Student: The target is a tail assembly chaperone: MGSTMAAPKKPQDHKPKSPKAEKIKISIGEGDDAREVEGFRITVNEITVEVEKDALNDWEFLEDVADLQNGDGAKSVSMSRRLFGDQYNTVKENFRDEKTGRVSSADFQEFVQAVLEAVPNS

The starting binder is an antibody Fv: VH: EVQLVESGGGLVQPGGSLRLSCAASGFSINDYSIHWVRQSPGKGLEWVARIDAGRGKTRYADSVKGRFTISADTSKNTAYLQMNSLRAEDTAIYYCSRILSPIIPVLAYWGQGTLVTVSS VL: DIQMTQSPILLSASVGDRVTITCRASQDVVTALAWYQQRTNGSPRLLIYSATSLYSGVPSRFSGSRSGTDFTLTISSLQPEDEADYYCQQYFSLRHTFGAGTKVEIK

Co-folded model of the target and the binder:
């Protein structure tokens, strides 16, 4: 018997509440080409992302979502790359298990699902 | 009211071990991540480690990985930092801190700190 | 790890001056950026979160801004009690990192 890293509540009854997307303006481009686009800030279990509104309307993004909904878990990789853009690598590293060195696909997929549920229907 | 009280600091020789405690009140450590942040005398802040006790997840700074272990005992509402193989550069004031919330995960609440001195 | 480069290291200003401290992230941290104040012998105090949001109880003379990976803390009219060290910190990665700090002195 000893202190453990966590109380052993089964996961179990621990569902994250659906976070609400915050509407934001995202600055893209530099200098005289800078412009603002609409987007969302979403935080799930301490991990924050910004999603451009127009990224959600990309036909290739929608194809990946459809394949994912049909049970093709590998499409969460492609879809996540489109969704997160330059954020992708840092977001992925947040799910790396420091003991094994592996990125949990279940945890990452759960996070991506929560992000998709938080964005409003367009 | 949210309070965090660090204890367990002291003088230790290089290669030695020390366990710090962060006693929390006013909230459950199962619901909010706890972080350790250290500050060498006259120097800046350095993040050390994080525990999300509710999800059983930890993270460590590279400078301490393999030597330090963060843990939690939710029945005592206390987080711990076990520090092994201590080096002179580990000399610092060690703070524990709690995030504001899982959706605003900035370090909003801080203890007063506990001093660890690693010296021959 | 994401490096946070903070400047200046030391800033000396008069009461009433507009003071600006900058922090540059080595990669995109979106708006997961905080600013802290630490007075002599004190613990860090949260000032700004989410790059621009003022924390409860912090005077309105403090503000934050973002341009890409460049972040700024501004004190619109420096007061004597603002003499302190200031740190930026990214929390976009769960492996948080702090800037090296800026000491603000009243001259």
């Amino acid at each position: 018997m000893g202190s453990t890293m966590a109380a052993p509540k089964k996961p179990q009854d621990h569902k994250p509440k659906s976070p609400k997307a915050e509407k934001i303006k995202i600055s893209i481009g530099e200098g005289d080409d800078a412009r603002e686009v609409e987007g969302f800030r979403i935080t799930v279990n301490e991990i924050t992302v910004e999603v451009e509104k127009d990224a959600l309307n990309d036909w290739e993004f929608l194809e990946d979502v459809a394949d994912l909904q049909n049970g093709d878990g590998a499409k969460s990789v492609s879809m996540s790359r489109r969704l997160f853009g330059d954020q992708y690598n840092t977001v992925k590293e947040n799910f790396r298990d420091e003991k094994t060195g592996r990125v949990s696909s279940a945890d990452f997929q759960e996070f991506v699902q929560a992000v998709l549920e938080a964005v409003p229907n367009s | 009211e949210v309070q965090l009280v660090e204890s367990g600091g002291g003088l230790v020789q290089p290669g030695g071990s020390l366990r710090l405690s962060c006693a929390a009140s006013g909230f459950s450590i199962n619901d909010y991540s706890i972080h350790w942040v250290r500050q060498s005398p006259g120097k800046g802040l350095e993040w050390v480690a994080r525990i999300d006790a509710g999800r059983g997840k930890t993270r460590y700074a590279d400078s301490v990985k393999g030597r330090f272990t963060i843990s939690a005992d939710t029945s005592k509402n206390t987080a711990y930092l076990q520090m092994n193989s201590l080096r002179a550069e580990d000399t610092a004031i060690y703070y524990c801190s709690r995030i504001l919330s899982p959706i605003i995960p900035v370090l909003a609440y801080w203890g007063q700190g506990t001093l660890v001195t690693v010296s021959s | 790890d994401i490096q946070m480069t903070q400047s200046p290291i030391l800033l000396s200003a008069s009461v009433g001056d507009r003071v600006t401290i900058t922090c540059r992230a080595s990669q995109d941290v979106v708006t997961a950026l905080a600013w802290y104040q630490q007075r002599t012998n004190g613990s860090p105090r949260l000032l700004i979160y989410s790059a621009t949001s003022l924390y409860s109880g912090v005077p309105s003379r403090f503000s934050g801004s973002r341009s890409g990976t460049d972040f700024t803390l501004t004190i619109s009219s420096l007061q004597p009690e603002d003499e302190a060290d200031y740190y930026c910190q990214q929390y976009f990665s769960l492996r948080h990192t702090f800037g090296a700090g800026t000491k603000v002195e009243i001259k």

How does it sit?

Tutor: Binder residues carry VH or VL, numbered sequentially along each chain; unlabelled residues are the target's. VH R50 and VH K65 form salt bridges with loop residues E46 and E98, while VL reaches strand residue E50 and the helix spanning Q87 to N94. All structures and effects here come from computational predictions judged at the interface, not from measurements.

Student: What about VH I51V with VL F92N? VH I51 has no steady contact; VL F92 packs against Q87, T90 and V91, and its backbone hydrogen-bonds to N94.

Tutor: The modelled interface deteriorates sharply. The pose shifts, and the asparagine bonds to the T48 backbone instead. Losing the ring's helix packing probably hurts, though the changes aren't separated.

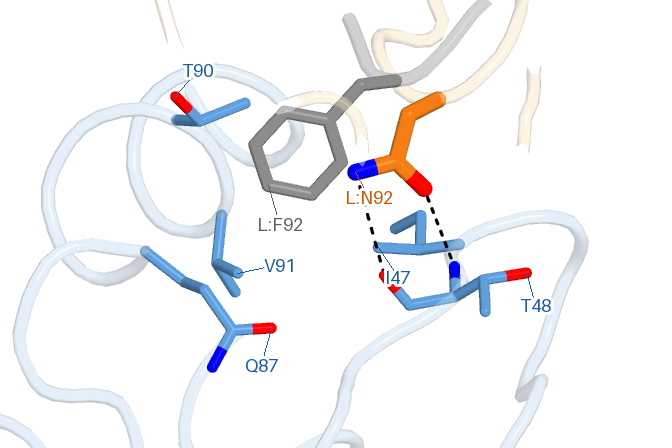
VL F92N near target Q87, T90 and V91, with the old side chain gray, the new orange and the target blue. The close-ups each come from a single predicted structure, whose polar contacts are dashed; the text follows the consensus of the predictions, so the two can differ.

Student: And VH T58H, VL T31Y and VL L94H? The originals respectively graze E98, hydrogen-bond to R41 and E50, and pack against and bond to N94.

Tutor: This mutant is far less likely to bind, by the model. No reliable pose emerges, so the contacts cannot identify a culprit.

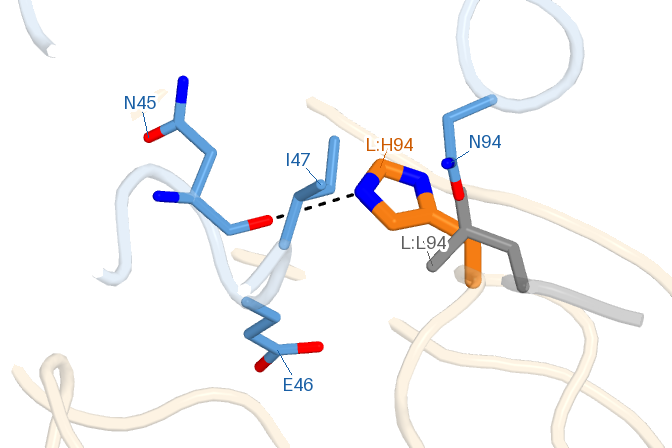
VL L94H near target I47 and N94.

Student: VH R55, in CDR-H2, rests against N45. What does VH R55L do?

Tutor: It is expected to hurt. Leucine still packs there, in a shifted pose, so arginine's polar tip may better suit this loop.

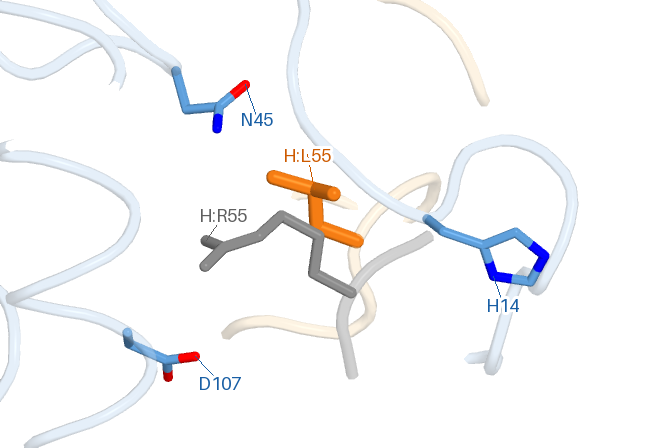
VH R55L beside target N45.

Student: Take VH R59Q, VL T31L and VL R95I. VH R59 bonds to the E93, N94 and R96 backbone, VL T31 bonds to R41 and E50, and VL R95 pairs with E98.

Tutor: They are predicted to destabilize the complex severely, leaving the pose uncertain. Stripping two positive charges from around E98 plausibly contributes.

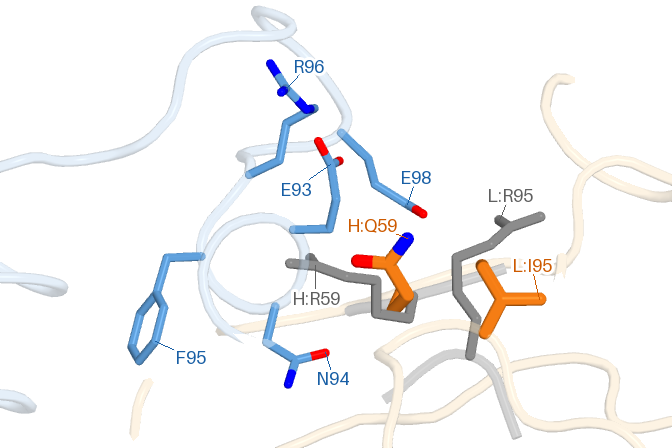
VH R59Q and VL R95I, overlaid on the earlier pose, near target N94, R96 and E98.

Student: What if the ring against the helix gains a hydroxyl, VL F92Y?

Tutor: The mutant is predicted to bind more weakly. Tyrosine bonds to Q87 and reaches T48, but loses V91 and N94. The hydroxyl may pull the ring from its seat.

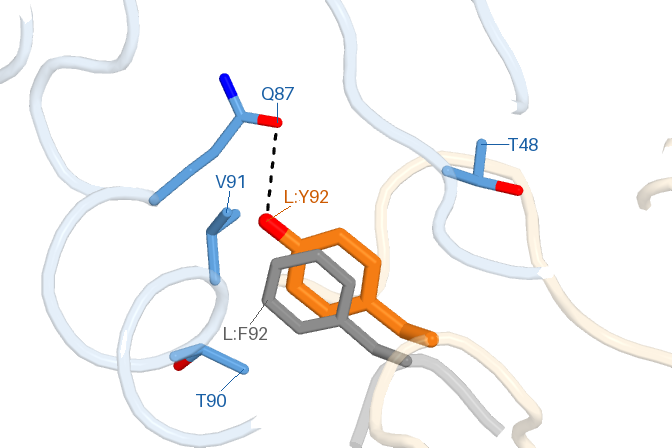
VL F92Y among target T48, Q87, T90 and V91.

Student: How about VH N30I, VH R59K and VL V30Y? VH N30 brushes A7 and K9, VH R59 holds the target backbone, and VL V30 packs against E50 and Q87.

Tutor: The modelled interface deteriorates. Lysine keeps the backbone bonds and pairs with E98, but VL R66 loses its E50 salt bridge and VL F92 leaves V91. Tyrosine may crowd those neighbours.

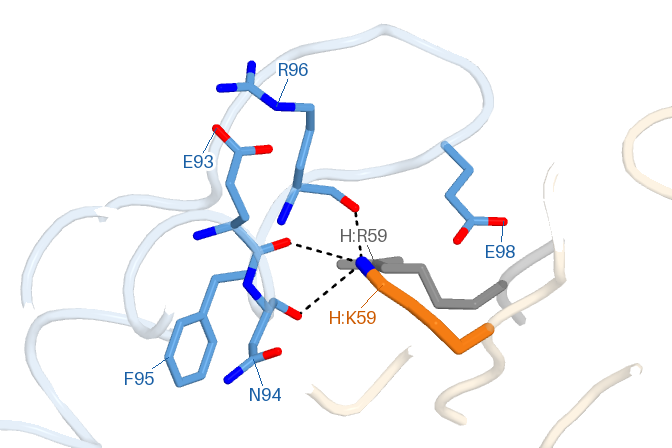
VH R59K near target E93, N94, R96 and E98.

Student: And VL V30Y with VH I51M and VL S93A? VH I51 lacks contacts, and VL S93 skims T90 and N94.

Tutor: Binding is again predicted to be weaker. The same two contacts vanish, strengthening the suspicion that the shared tyrosine is too bulky.

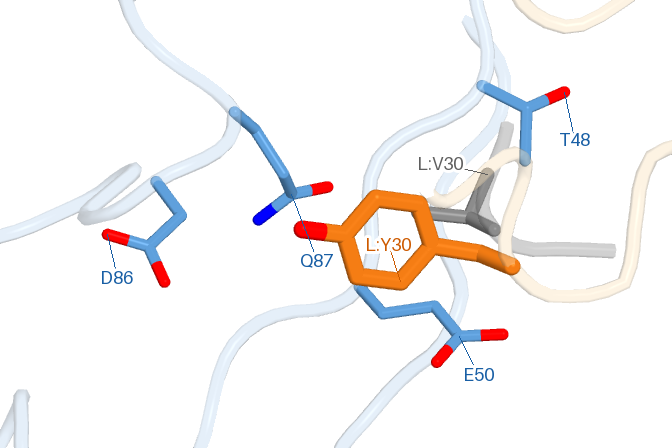
VL V30Y beside target E50 and Q87.

Student: VH I103, in CDR-H3, packs against T43. What about VH I103D?

Tutor: It is expected to help, and becomes the incumbent. Its backbone bonds to T43 in a shifted pose, although VH P102 loses its E46 bond and VL R66 its salt bridge. That exchange doesn't clearly explain the gain.

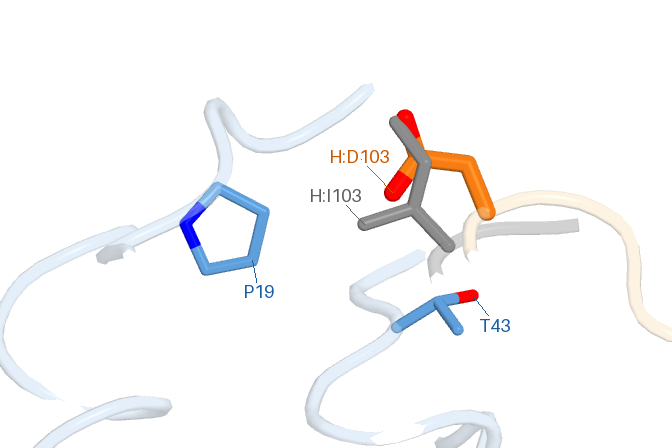
VH I103D near target P19 and T43.

Student: Then VH T58I with VL D28E? One position grazes E98, the other D86 and Q87.

Tutor: The prediction is essentially unchanged, and the incumbent stays. Both contacts remain marginal, suggesting tolerant edge positions.

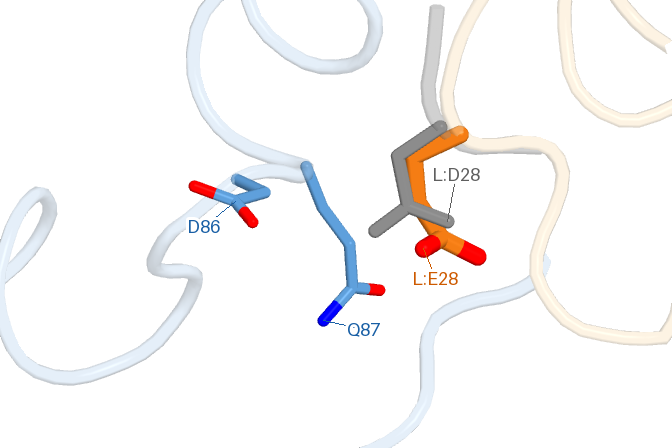
VL D28E near target D86 and Q87.

Student: What of VL T31S and VL H96Y? The threonine bonds to R41 and E50 and packs against E50; the histidine has no steady contact.

Tutor: The modelled interface improves, so both are carried forward. Serine keeps the hydrogen bonds, tyrosine makes no steady contact, and the VH P102 bond and VL R66 salt bridge return. Either change might let the loops settle better.

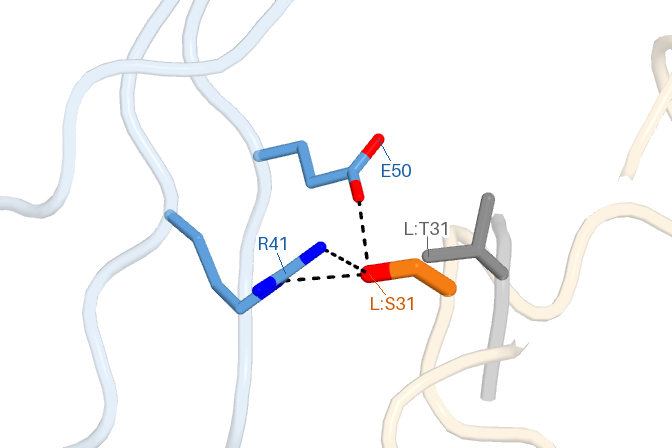
VL T31S beside target R41 and E50.

Student: Consider VH T58F, VH D103L and VL D28L. VH D103 bonds to T43 through its backbone; the others brush E98 and Q87.

Tutor: Predicted binding holds about level, so none is kept. The new side chains pack against E98 and K99, P19, and D86 and Q87, respectively. The T43 bond survives, so it doesn't need aspartate.

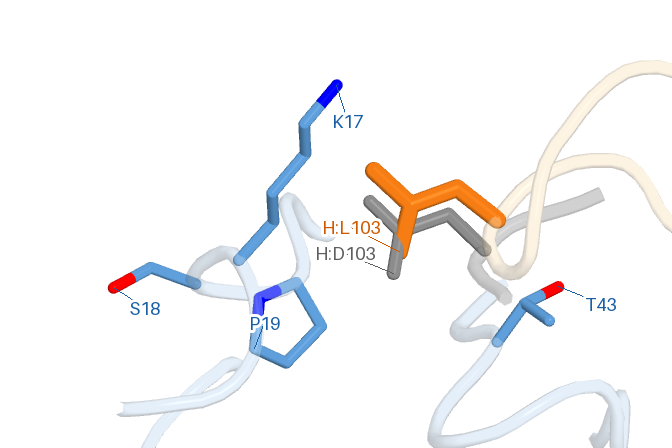
VH D103L near target P19 and T43.

Student: And VH N30H, VH D31Y and VH R59P? The first position is now free, the second grazes H14, and the arginine bonds to the N94 and R96 backbone.

Tutor: Together they are predicted to destabilize the complex. None makes steady contact, and VH Y60 loses its E98 bond. Proline cannot donate hydrogen bonds, a likely cause.

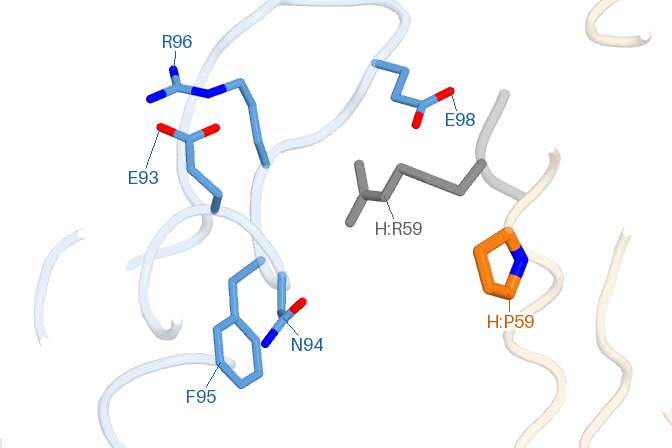
VH R59P near target N94, R96 and E98.

Student: What about replacing the E46 partner and that same backbone-binding arginine, with VH R50K and VH R59Y?

Tutor: By the model, binding becomes less likely. Lysine retains the salt bridge, but tyrosine only skims N94 and E98, and VH K65 loses E98. A weaker hold on that loop may be responsible.

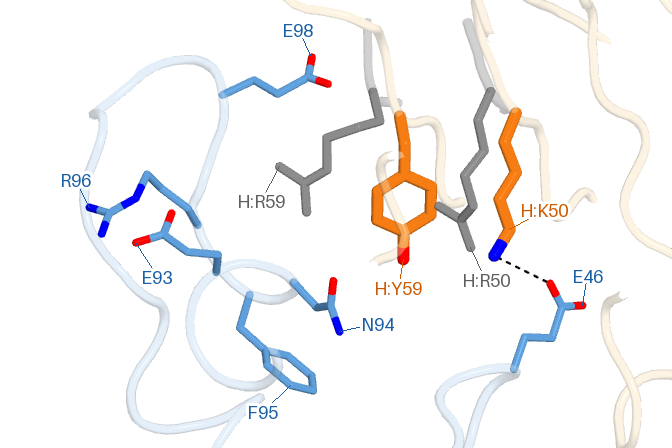
VH R59Y and VH R50K near target E46, N94 and E98.

Student: How do VH N30S, VH L100E and VL T52S fare? None of those positions steadily touches the target.

Tutor: This mutant is predicted to bind more tightly and becomes the incumbent. The new residues make no steady contacts either, but VH P105 gains packing against T43 and VL A32 against T48, while VH D103 loses its bond. The benefit seems indirect and can't be assigned to one change.

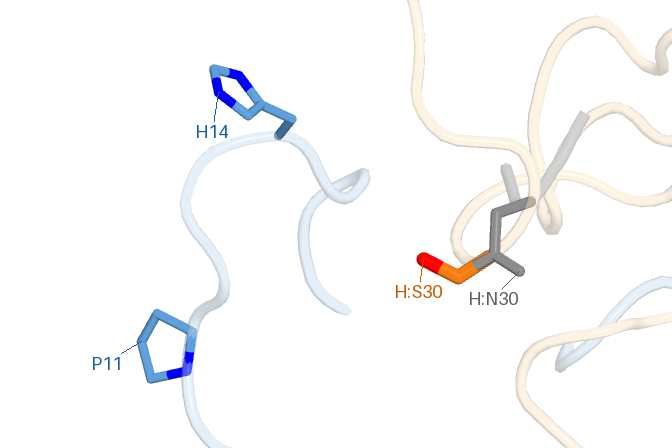
VH N30S with target P11 and H14.

Student: VL S93 skims T90 and N94. What does VL S93T do?

Tutor: The modelled interface is about the same, and the incumbent stands. Threonine touches just as lightly, so its methyl apparently adds little.

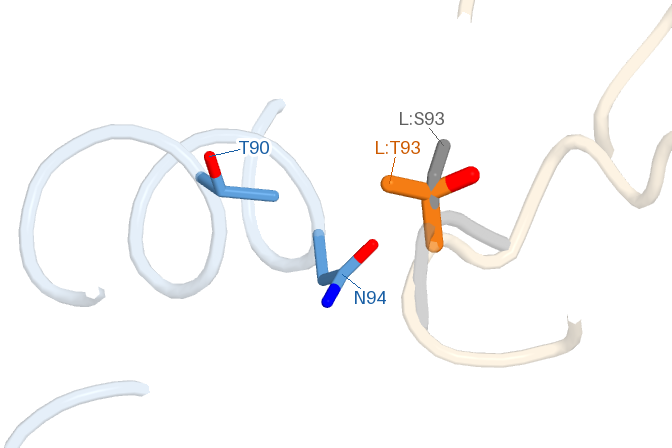
VL S93T near target T90 and N94.

Student: And VH R59G with VL V30S, replacing the backbone-binding arginine and the valine against E50 and Q87?

Tutor: They are expected to hurt badly. Glycine only grazes E98; serine bonds to E50 but leaves Q87, and VL S31 loses its E50 bonds. Loosening two separate patches probably explains it.

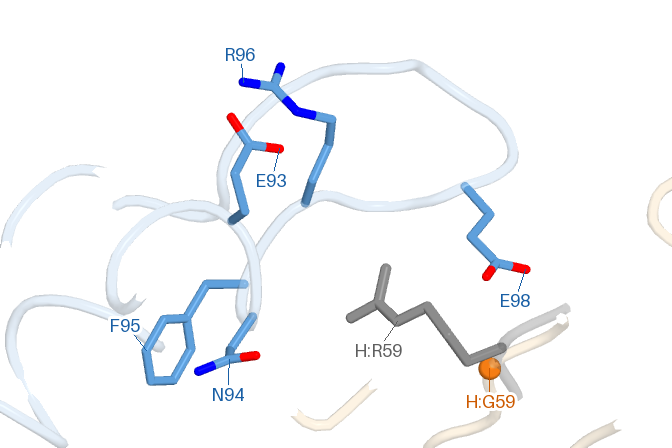
VH R59G near target N94, R96 and E98.

Student: What about VH S30K, VH R59Y and VH P102Y? The serine is free, the arginine holds N94 and R96, and the proline's backbone bonds to E46.

Tutor: The modelled interface deteriorates. VH Y102 keeps that bond and adds packing, but VH Y59 bonds only to N94. Losing R96 and E98 there may outweigh the addition.

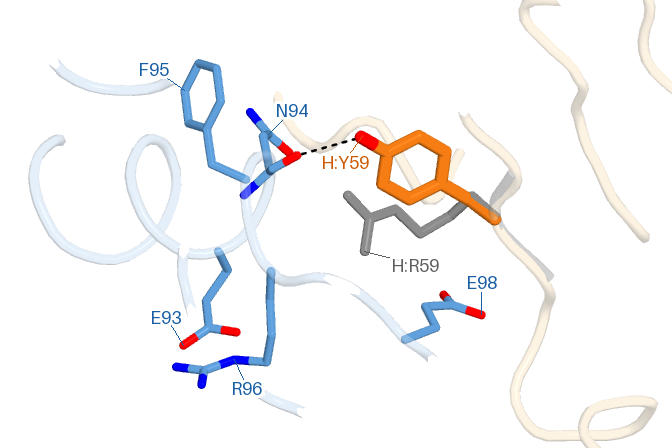
VH R59Y near target N94, R96 and E98.

Student: Which design comes out best?

Tutor: The one carrying VH N30S, VH L100E, VH I103D, VL T31S, VL T52S and VL H96Y, predicted to bind far more tightly than the start: VH: EVQLVESGGGLVQPGGSLRLSCAASGFSISDYSIHWVRQSPGKGLEWVARIDAGRGKTRYADSVKGRFTISADTSKNTAYLQMNSLRAEDTAIYYCSRIESPDIPVLAYWGQGTLVTVSS VL: DIQMTQSPILLSASVGDRVTITCRASQDVVSALAWYQQRTNGSPRLLIYSASSLYSGVPSRFSGSRSGTDFTLTISSLQPEDEADYYCQQYFSLRYTFGAGTKVEIK

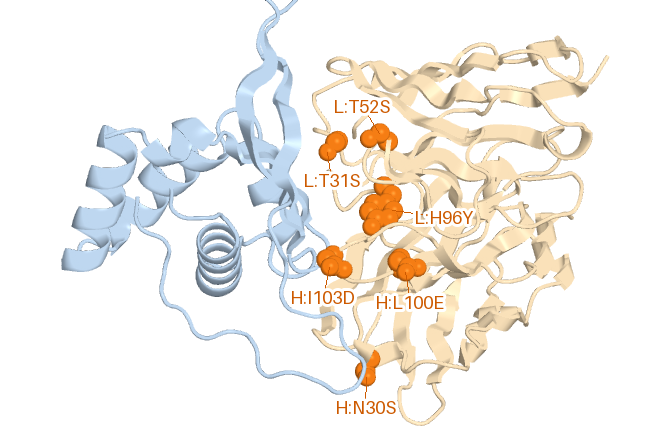
The final complex, with the target pale blue, the binder pale orange and changed side chains as orange spheres.

Student: So what does this target want?

Tutor: The predictions favor positive side chains facing its acidic residues: VH R50 at E46, VH K57 at D107, VH K65 at E98 and VL R66 at E50. They favor VH R55 against N45, and VH R59 donating hydrogen bonds to the N94 and R96 backbone. Every mutant replacing VH R59 fares worse, though each carries other changes.

The helix appears to want hydrophobic packing from VL F92 and VL L94, while E50 suits a compact VL V30 beside a small hydroxyl at VL 31. By the model, avoid polar replacements for VL F92, leucine at VH 55 and probably bulk at VL 30. Extra packing at the edges brings no evident gain, whereas changes away from direct contact can help.